Substitutions in a minibinder directed at ParE

The target was the plasmid stabilization system protein ParE from Brevundimonas viscosa.

Target sequence: MTNPLPVRVLPAARVDQARLAAYLAGRSPEAAARAIDVLREAFRRLSRHPALGRPVGNARHELSVRFGGGGYVIQYRVDPDAVIVVRVFHSRERRPRF

Starting minibinder, 66 residues: MPEFAERFVRLLIALVQSPPGESRRRALRELLEEVRDQLDPEAAEDLMEVIEYLLIEADEDYDFEE

Here is the predicted structure of the unmutated complex.
């Protein structure tokens, strides 16, 4: 498949992004804005390369992206017509097993 | 400003979980006013960009055309 897929961000992942950005905003509003840019770029990469992240079971993948001294982990699945972003974690957060 | 940071986190998450509509727009306006009142102009602008992304851009599917 050579065409980009739309990226859908599920409600839980939207809340995840809000939580992560709000945490940074209390320390550095600039860092929070940059973190959002990093996530937007990652979604663009997944749109063009849905298999970029590593498989983690239960039909999900994880893509790690760097930011500052750590980063984020985007947990997603690939449906026939879209990339579905299920959760977004900070790289140091514990993640559910599948 | 720990009280503002805690309040900001709580309000933003609640807004992200609420449906688009008049009630959400009103609450968003109140949050933006508080951001402008509590922070210097550069910090306020950065947070307003974050709010706009989370409440406007992220609500829509990303369609990287073609």
């Amino acid at each position: 498949m050579t065409n980009p897929l739309p990226v859908r961000v599920l409600p839980a992942a939207r809340v995840d992004q809000a939580r992560l950005a709000a945490y940074l905003a209390g320390r550095s509003p600039e860092a929070a804005a940059r973190a959002i840019d990093v996530l937007r770029e990652a979604f663009r990469r997944l749109s063009r390369h849905p298999a970029l992240g590593r498989p983690v079971g239960n039909a999900r993948h994880e893509l790690s992206v760097r930011f500052g001294g750590g980063g984020y982990v985007i947990q997603y699945r690939v449906d026939p017509d879209a990339v579905i972003v299920v959760r977004v974690f900070h790289s140091r957060e514990r993640r559910p097993r599948f | 400003m720990p009280e503002f940071a805690e309040r900001f986190v709580r309000l933003l998450i609640a807004l992200v979980q609420s449906p688009p509509g008049e009630s959400r727009r009103r609450a968003l306006r109140e949050l933006l006013e508080e951001v402008r009142d509590q922070l210097d102009p550069e910090a306020a602008e950065d947070l307003m960009e974050v709010i706009e992304y989370l409440l406007i851009e992220a609500d829509e599917d990303y369609d990287f055309e073609e």

All structures and binding changes described here were predicted computationally, not observed experimentally.

The first step made A5G and E57M in the binder, and the predicted result was, in a word, neutral. The starting design had no reliable placement on the target. In the variant, loop residue Met57 lay against target Val9, while Gly5 in helix 1 found no consistent partner. The starting design remained the baseline.

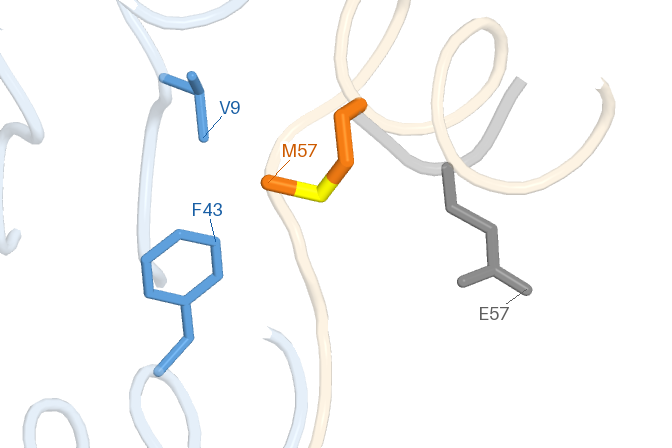
E57M near target Val9 and Phe43, with the old binder laid onto the new pose (old side chain gray, new orange, target residues blue). Each close-up shows one of several predicted models, with close polar atoms joined by dashes; a bond that most other predictions lack is treated as absent in the text.

With P2T, V9Y and A58P, the design was predicted to bind far better than the baseline. It now had a defined pose, with Tyr9 in helix 1 resting on target Arg19, Ala22 and Tyr23. Thr2 made no steady contact, and Pro58 only grazed target Arg14. A tyrosine ring can cover more of a helix surface than valine, a plausible contribution that was not isolated. All three substitutions were carried forward.

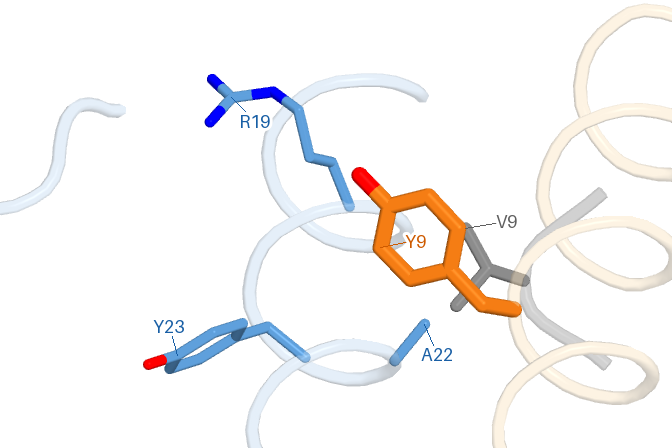
V9Y with target Arg19, Ala22 and Tyr23.

As a result of A43I, F64E and E65V, much predicted affinity was lost, along with any reliable pose. Binder Ala43 in helix 3 had sat against target Pro29, where a branched isoleucine may not have fitted. In the binder's tail, Phe64 and Glu65 had merely brushed target Val9 and Arg8, respectively.

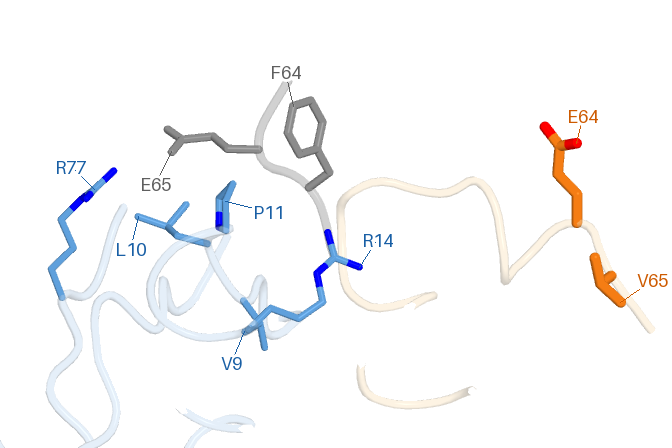
F64E and E65V laid onto the earlier pose, near target Val9, Leu10, Pro11, Arg14 and Arg77.

As for A5G and D46I, modelled binding suffered severely, and the binder could not be placed with confidence. Its Ala5 had contacted target Gly26, and its Asp46 had lain against target Pro29, Glu30 and Ala33. Removing a methyl group at one site or replacing a carboxylate with hydrocarbon at the other could have been responsible.

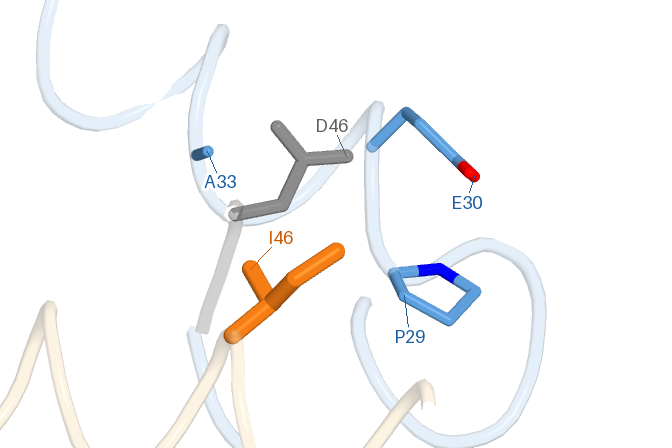
D46I with target Pro29, Glu30 and Ala33.

Summed up in a word, the prediction for A5G with I13L was better. Leu13 kept the contacts of isoleucine with target Ala18 and Arg19, while Gly5 only skimmed target Gly26. Binder Phe8 lost target Ala22, and binder Tyr9 lost target Arg19, so the contacts did not explain the gain. The pair entered the baseline, and this tolerance of glycine cast suspicion on D46I in the preceding step.

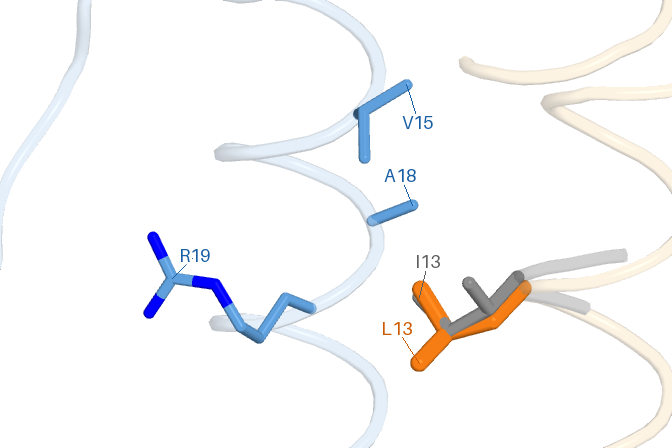
I13L with target Val15, Ala18 and Arg19.

Y9F and F64D gave what was expected to be a far poorer binder than the baseline. Tyr9 had rested on target Ala22 and Tyr23, whereas Phe9, in a different pose, met target Ala21, Ala22, Ala25, Pro29, Ala32 and Ala33. Without its hydroxyl, the ring may have preferred this apolar patch. Binder position 64 had no steady contact before or after, though its new charge could also have mattered.

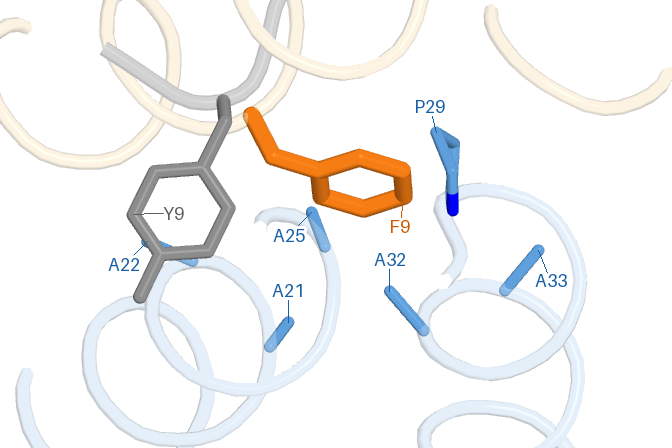
Y9F with target Ala21, Ala22, Ala25, Pro29, Ala32 and Ala33, the old binder laid onto the new pose.

Following V16D, Y53F and F64I, computed affinity fell steeply, and no dependable pose remained. Binder Val16 had touched target Arg14, Val15 and Ala18, a partly apolar setting that could be costly for aspartate. Binder Tyr53 had lain against target Gln17, Ile36 and Arg40, making a hydrogen bond to Gln17 that a phenylalanine side chain cannot supply. Phe64 had lacked a regular partner.

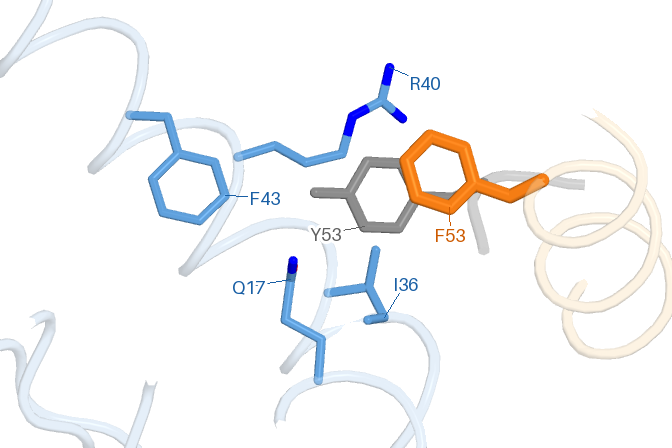
Y53F laid onto the earlier pose, with target Gln17, Ile36, Arg40 and Phe43.

In the case of V16L and E42R, predicted binding improved. Leu16 only grazed target Arg14 and Ala18, engaging less than valine had, and binder position 42 made no consistent contact with either charge. The pose shifted, however: binder Met1 reached target Ala22 and Tyr23, and binder Thr2 reached target Gly26. Meanwhile Tyr9 released target Tyr23, and Leu13 left target Ala18 and Arg19. The benefit may thus have been indirect, arising from a reseated N-terminus. This variant became the baseline.

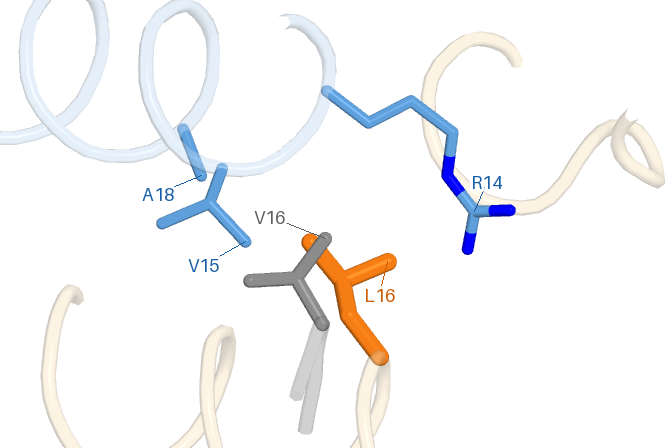
V16L with target Arg14, Val15 and Ala18.

Carrying F8L, Y53F and P58D, the design was modelled as a much poorer binder than the baseline. Leu8 kept target Ala22 but lost Ala25. Phe53 lay against target Ile36, Arg40 and Phe43, without the hydrogen bond to Gln17. Asp58 formed a salt bridge with target Arg14, where proline had simply packed, and binder Tyr62 gained a backbone hydrogen bond to target Val7 and contact with target Phe43. These additions apparently did not compensate. Binder Glu49 also approached the like charge of target Asp37, while binder Met1 and Leu39 lost target Ala22 and Pro29, respectively.

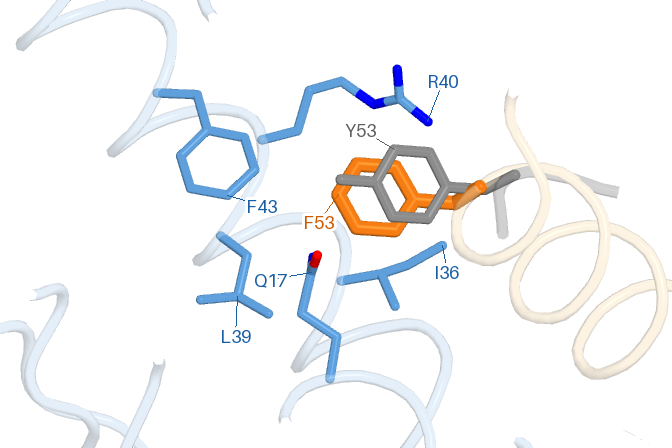
Y53F with target Gln17, Ile36, Leu39, Arg40 and Phe43.

As a result of L12V, L47F and L54E, expected affinity dropped sharply, and the pose became uncertain. All three sites had made packing contacts: Leu12 with target Ala18, Leu47 with target Ala25 and Pro29, and Leu54 with target Gln17 and Ala18. Shortening the first, enlarging the second or charging the third could each have spoiled a close fit against mostly small residues.

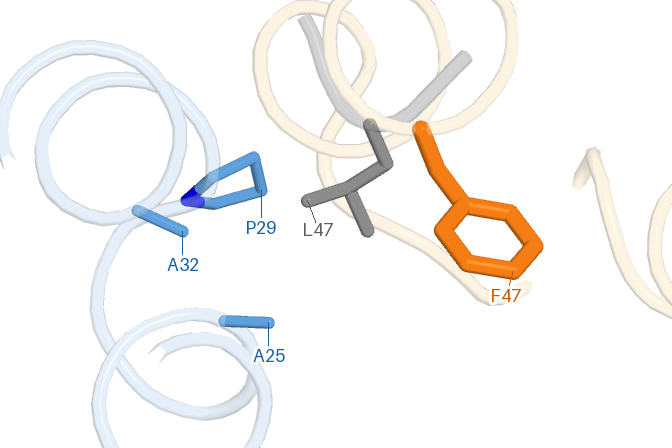
L47F laid onto the earlier pose, with target Ala25, Pro29 and Ala32.

With Y9R, D59A and E66L, predicted binding suffered heavily, leaving no credible pose. Tyr9 had covered target Ala18, Arg19 and Ala22, so arginine there would have brought two positive charges together. Ala59 could not keep the salt bridge that aspartate had made with target Arg8. Glu66, with no steady contact, was a less obvious cause.

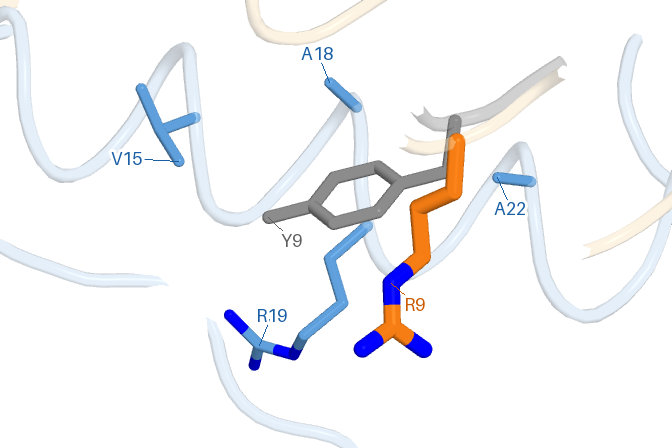
Y9R laid onto the earlier pose, with target Val15, Ala18, Arg19 and Ala22.

For G21Y and E49R, the computed verdict was, in short, far worse. Binder position 21 stayed without a stable partner, while the previously unengaged position 49 gained a salt bridge to target Asp37. Binder Ile56 and Tyr62 added backbone hydrogen bonds to target Arg14 and Val7, and Phe64 met target Phe43. However, binder Met1, Phe4 and Leu39 parted from target Ala22, Ala25 and Pro29, respectively, suggesting that this packing mattered more than the added contacts.

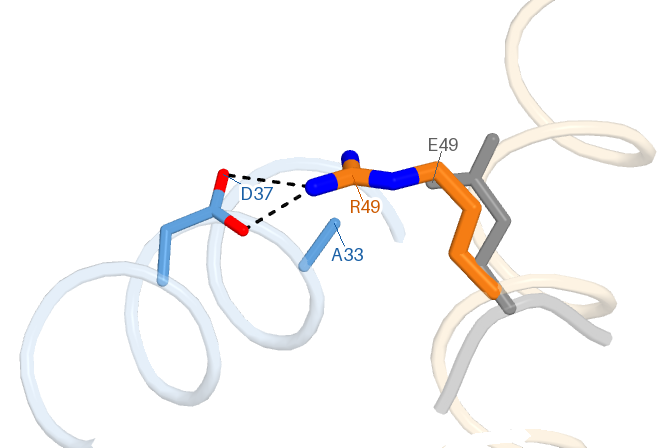
E49R with target Ala33 and Asp37.

D46I and E60L produced a binder predicted to be far poorer than the baseline, with no trustworthy placement. Asp46 had again adjoined target Pro29, Glu30 and Ala33, whereas Glu60 had scarcely reached target Val7 and Arg8. A second large loss involving D46I suggested that the short polar residue suited this site better, although isoleucine was never introduced alone.

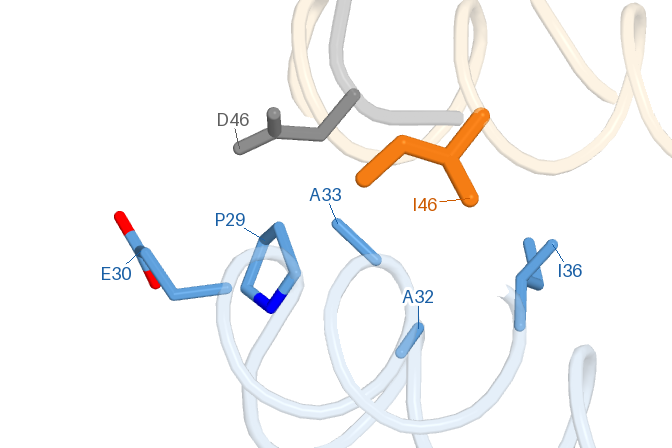
D46I with target Pro29, Glu30, Ala32, Ala33 and Ile36.

After F4L, Y9R and L13I, much of the modelled affinity was lost, and the pose was unresolved. Phe4 had contacted target Ala25, and Leu13 target Val15. The smaller residue at position 4 or the return to isoleucine may have contributed, but the recurring feature was arginine replacing the ring that lay over target Ala18, Arg19 and Ala22.

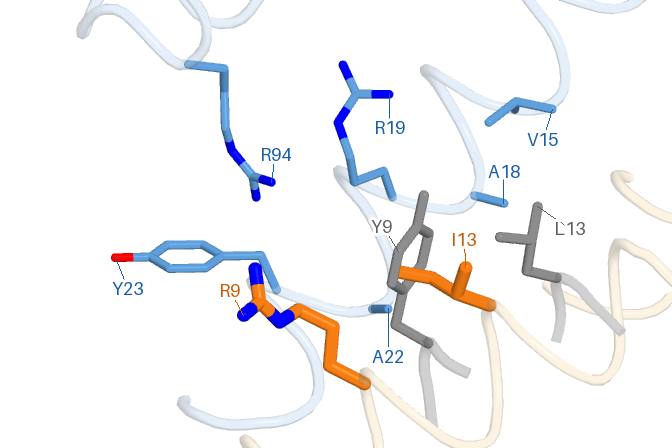
Y9R and L13I with target Val15, Ala18, Arg19, Ala22, Tyr23 and Arg94.

On the matter of Y9M and E57W, computed binding suffered greatly, again without a reliable pose. Methionine carries no charge, so repulsion from target Arg19 could not account for every loss involving binder position 9. A need for both the ring and the hydroxyl of tyrosine would fit all the variants tried there. Glu57 had only brushed target Arg14, but bulky tryptophan could also have interfered.

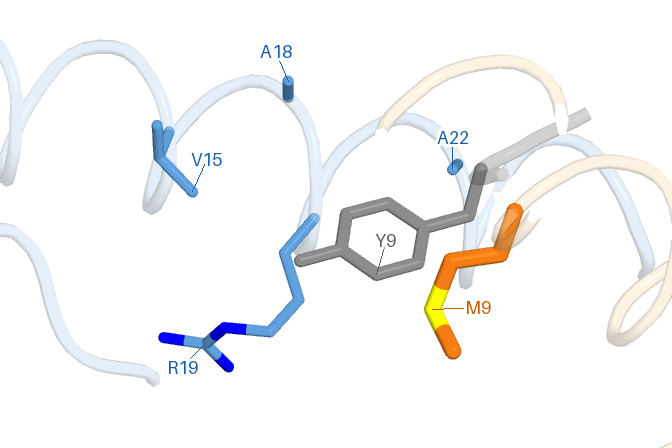
Y9M with target Val15, Ala18, Arg19 and Ala22.

Put briefly, V50I with I56E was predicted to be far worse. Val50 had nestled against target Ala33 and Ile36, whereas Ile50 met target Ala18 and Arg19 in a different pose. The original site may have lacked room for an extra carbon. Binder position 56 had no consistent contact in either form, though an effect of its charge was not excluded.

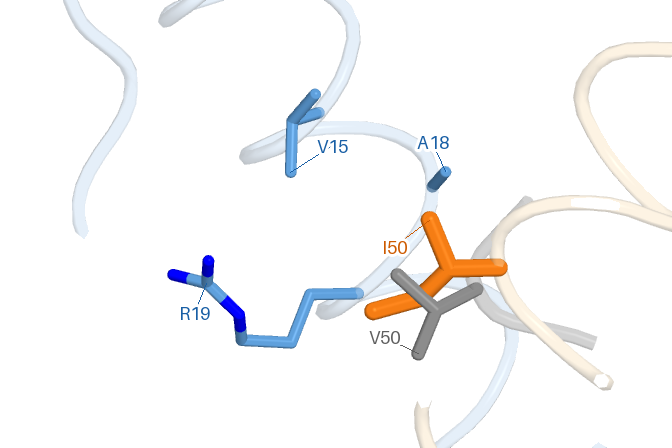
V50I with target Val15, Ala18 and Arg19, the old binder laid onto the new pose.

The best design was the baseline reached in the eighth step, carrying P2T, A5G, V9Y, I13L, V16L, E42R and A58P. It had a confidently modelled interface and was predicted to bind far better than the start.

Its sequence was: MTEFGERFYRLLLALLQSPPGESRRRALRELLEEVRDQLDPRAAEDLMEVIEYLLIEPDEDYDFEE

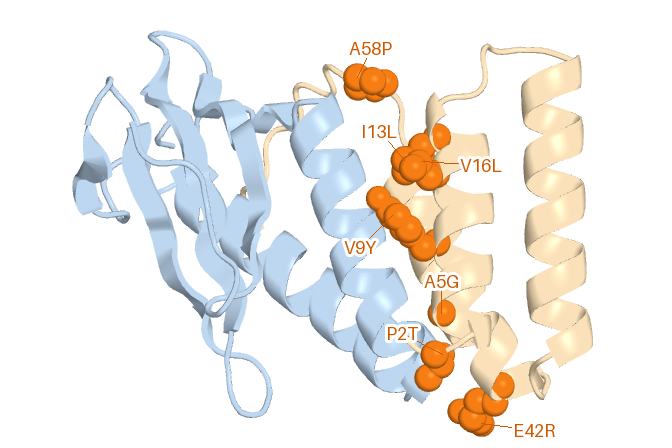
The final complex, with the target pale blue, the binder pale orange and side chains that differ from the start as orange spheres.

Overall, the predictions favored two binder helices fitted against the alanine-rich helical face of ParE. In helix 1, they favored aromatic Phe4 and Phe8 over target Ala25, tyrosine at position 9 over target Ala18, Arg19 and Ala22, and leucines at 12 and 13 against target Ala18 and Val15. Binder Met1 and Thr2 extended this patch to target Tyr23 and Gly26. In and just before helix 3, they favored Leu39, small Ala43, polar Asp46 and Leu47 around target Pro29, compact Val50 against target Ala33 and Ile36, and Leu54 with a hydrogen-bonding Tyr53 at target Gln17. In the tail, acidic Asp59 paired with target Arg8.

Because substitutions always came in groups, these individual preferences remained inferences. The predictions disfavored variants that replaced either interface tyrosine, added bulk at binder positions 43, 46, 47 or 50, placed acidic residues at 16 or 54, or gained salt bridges while giving up packing around target Ala22, Ala25 and Pro29.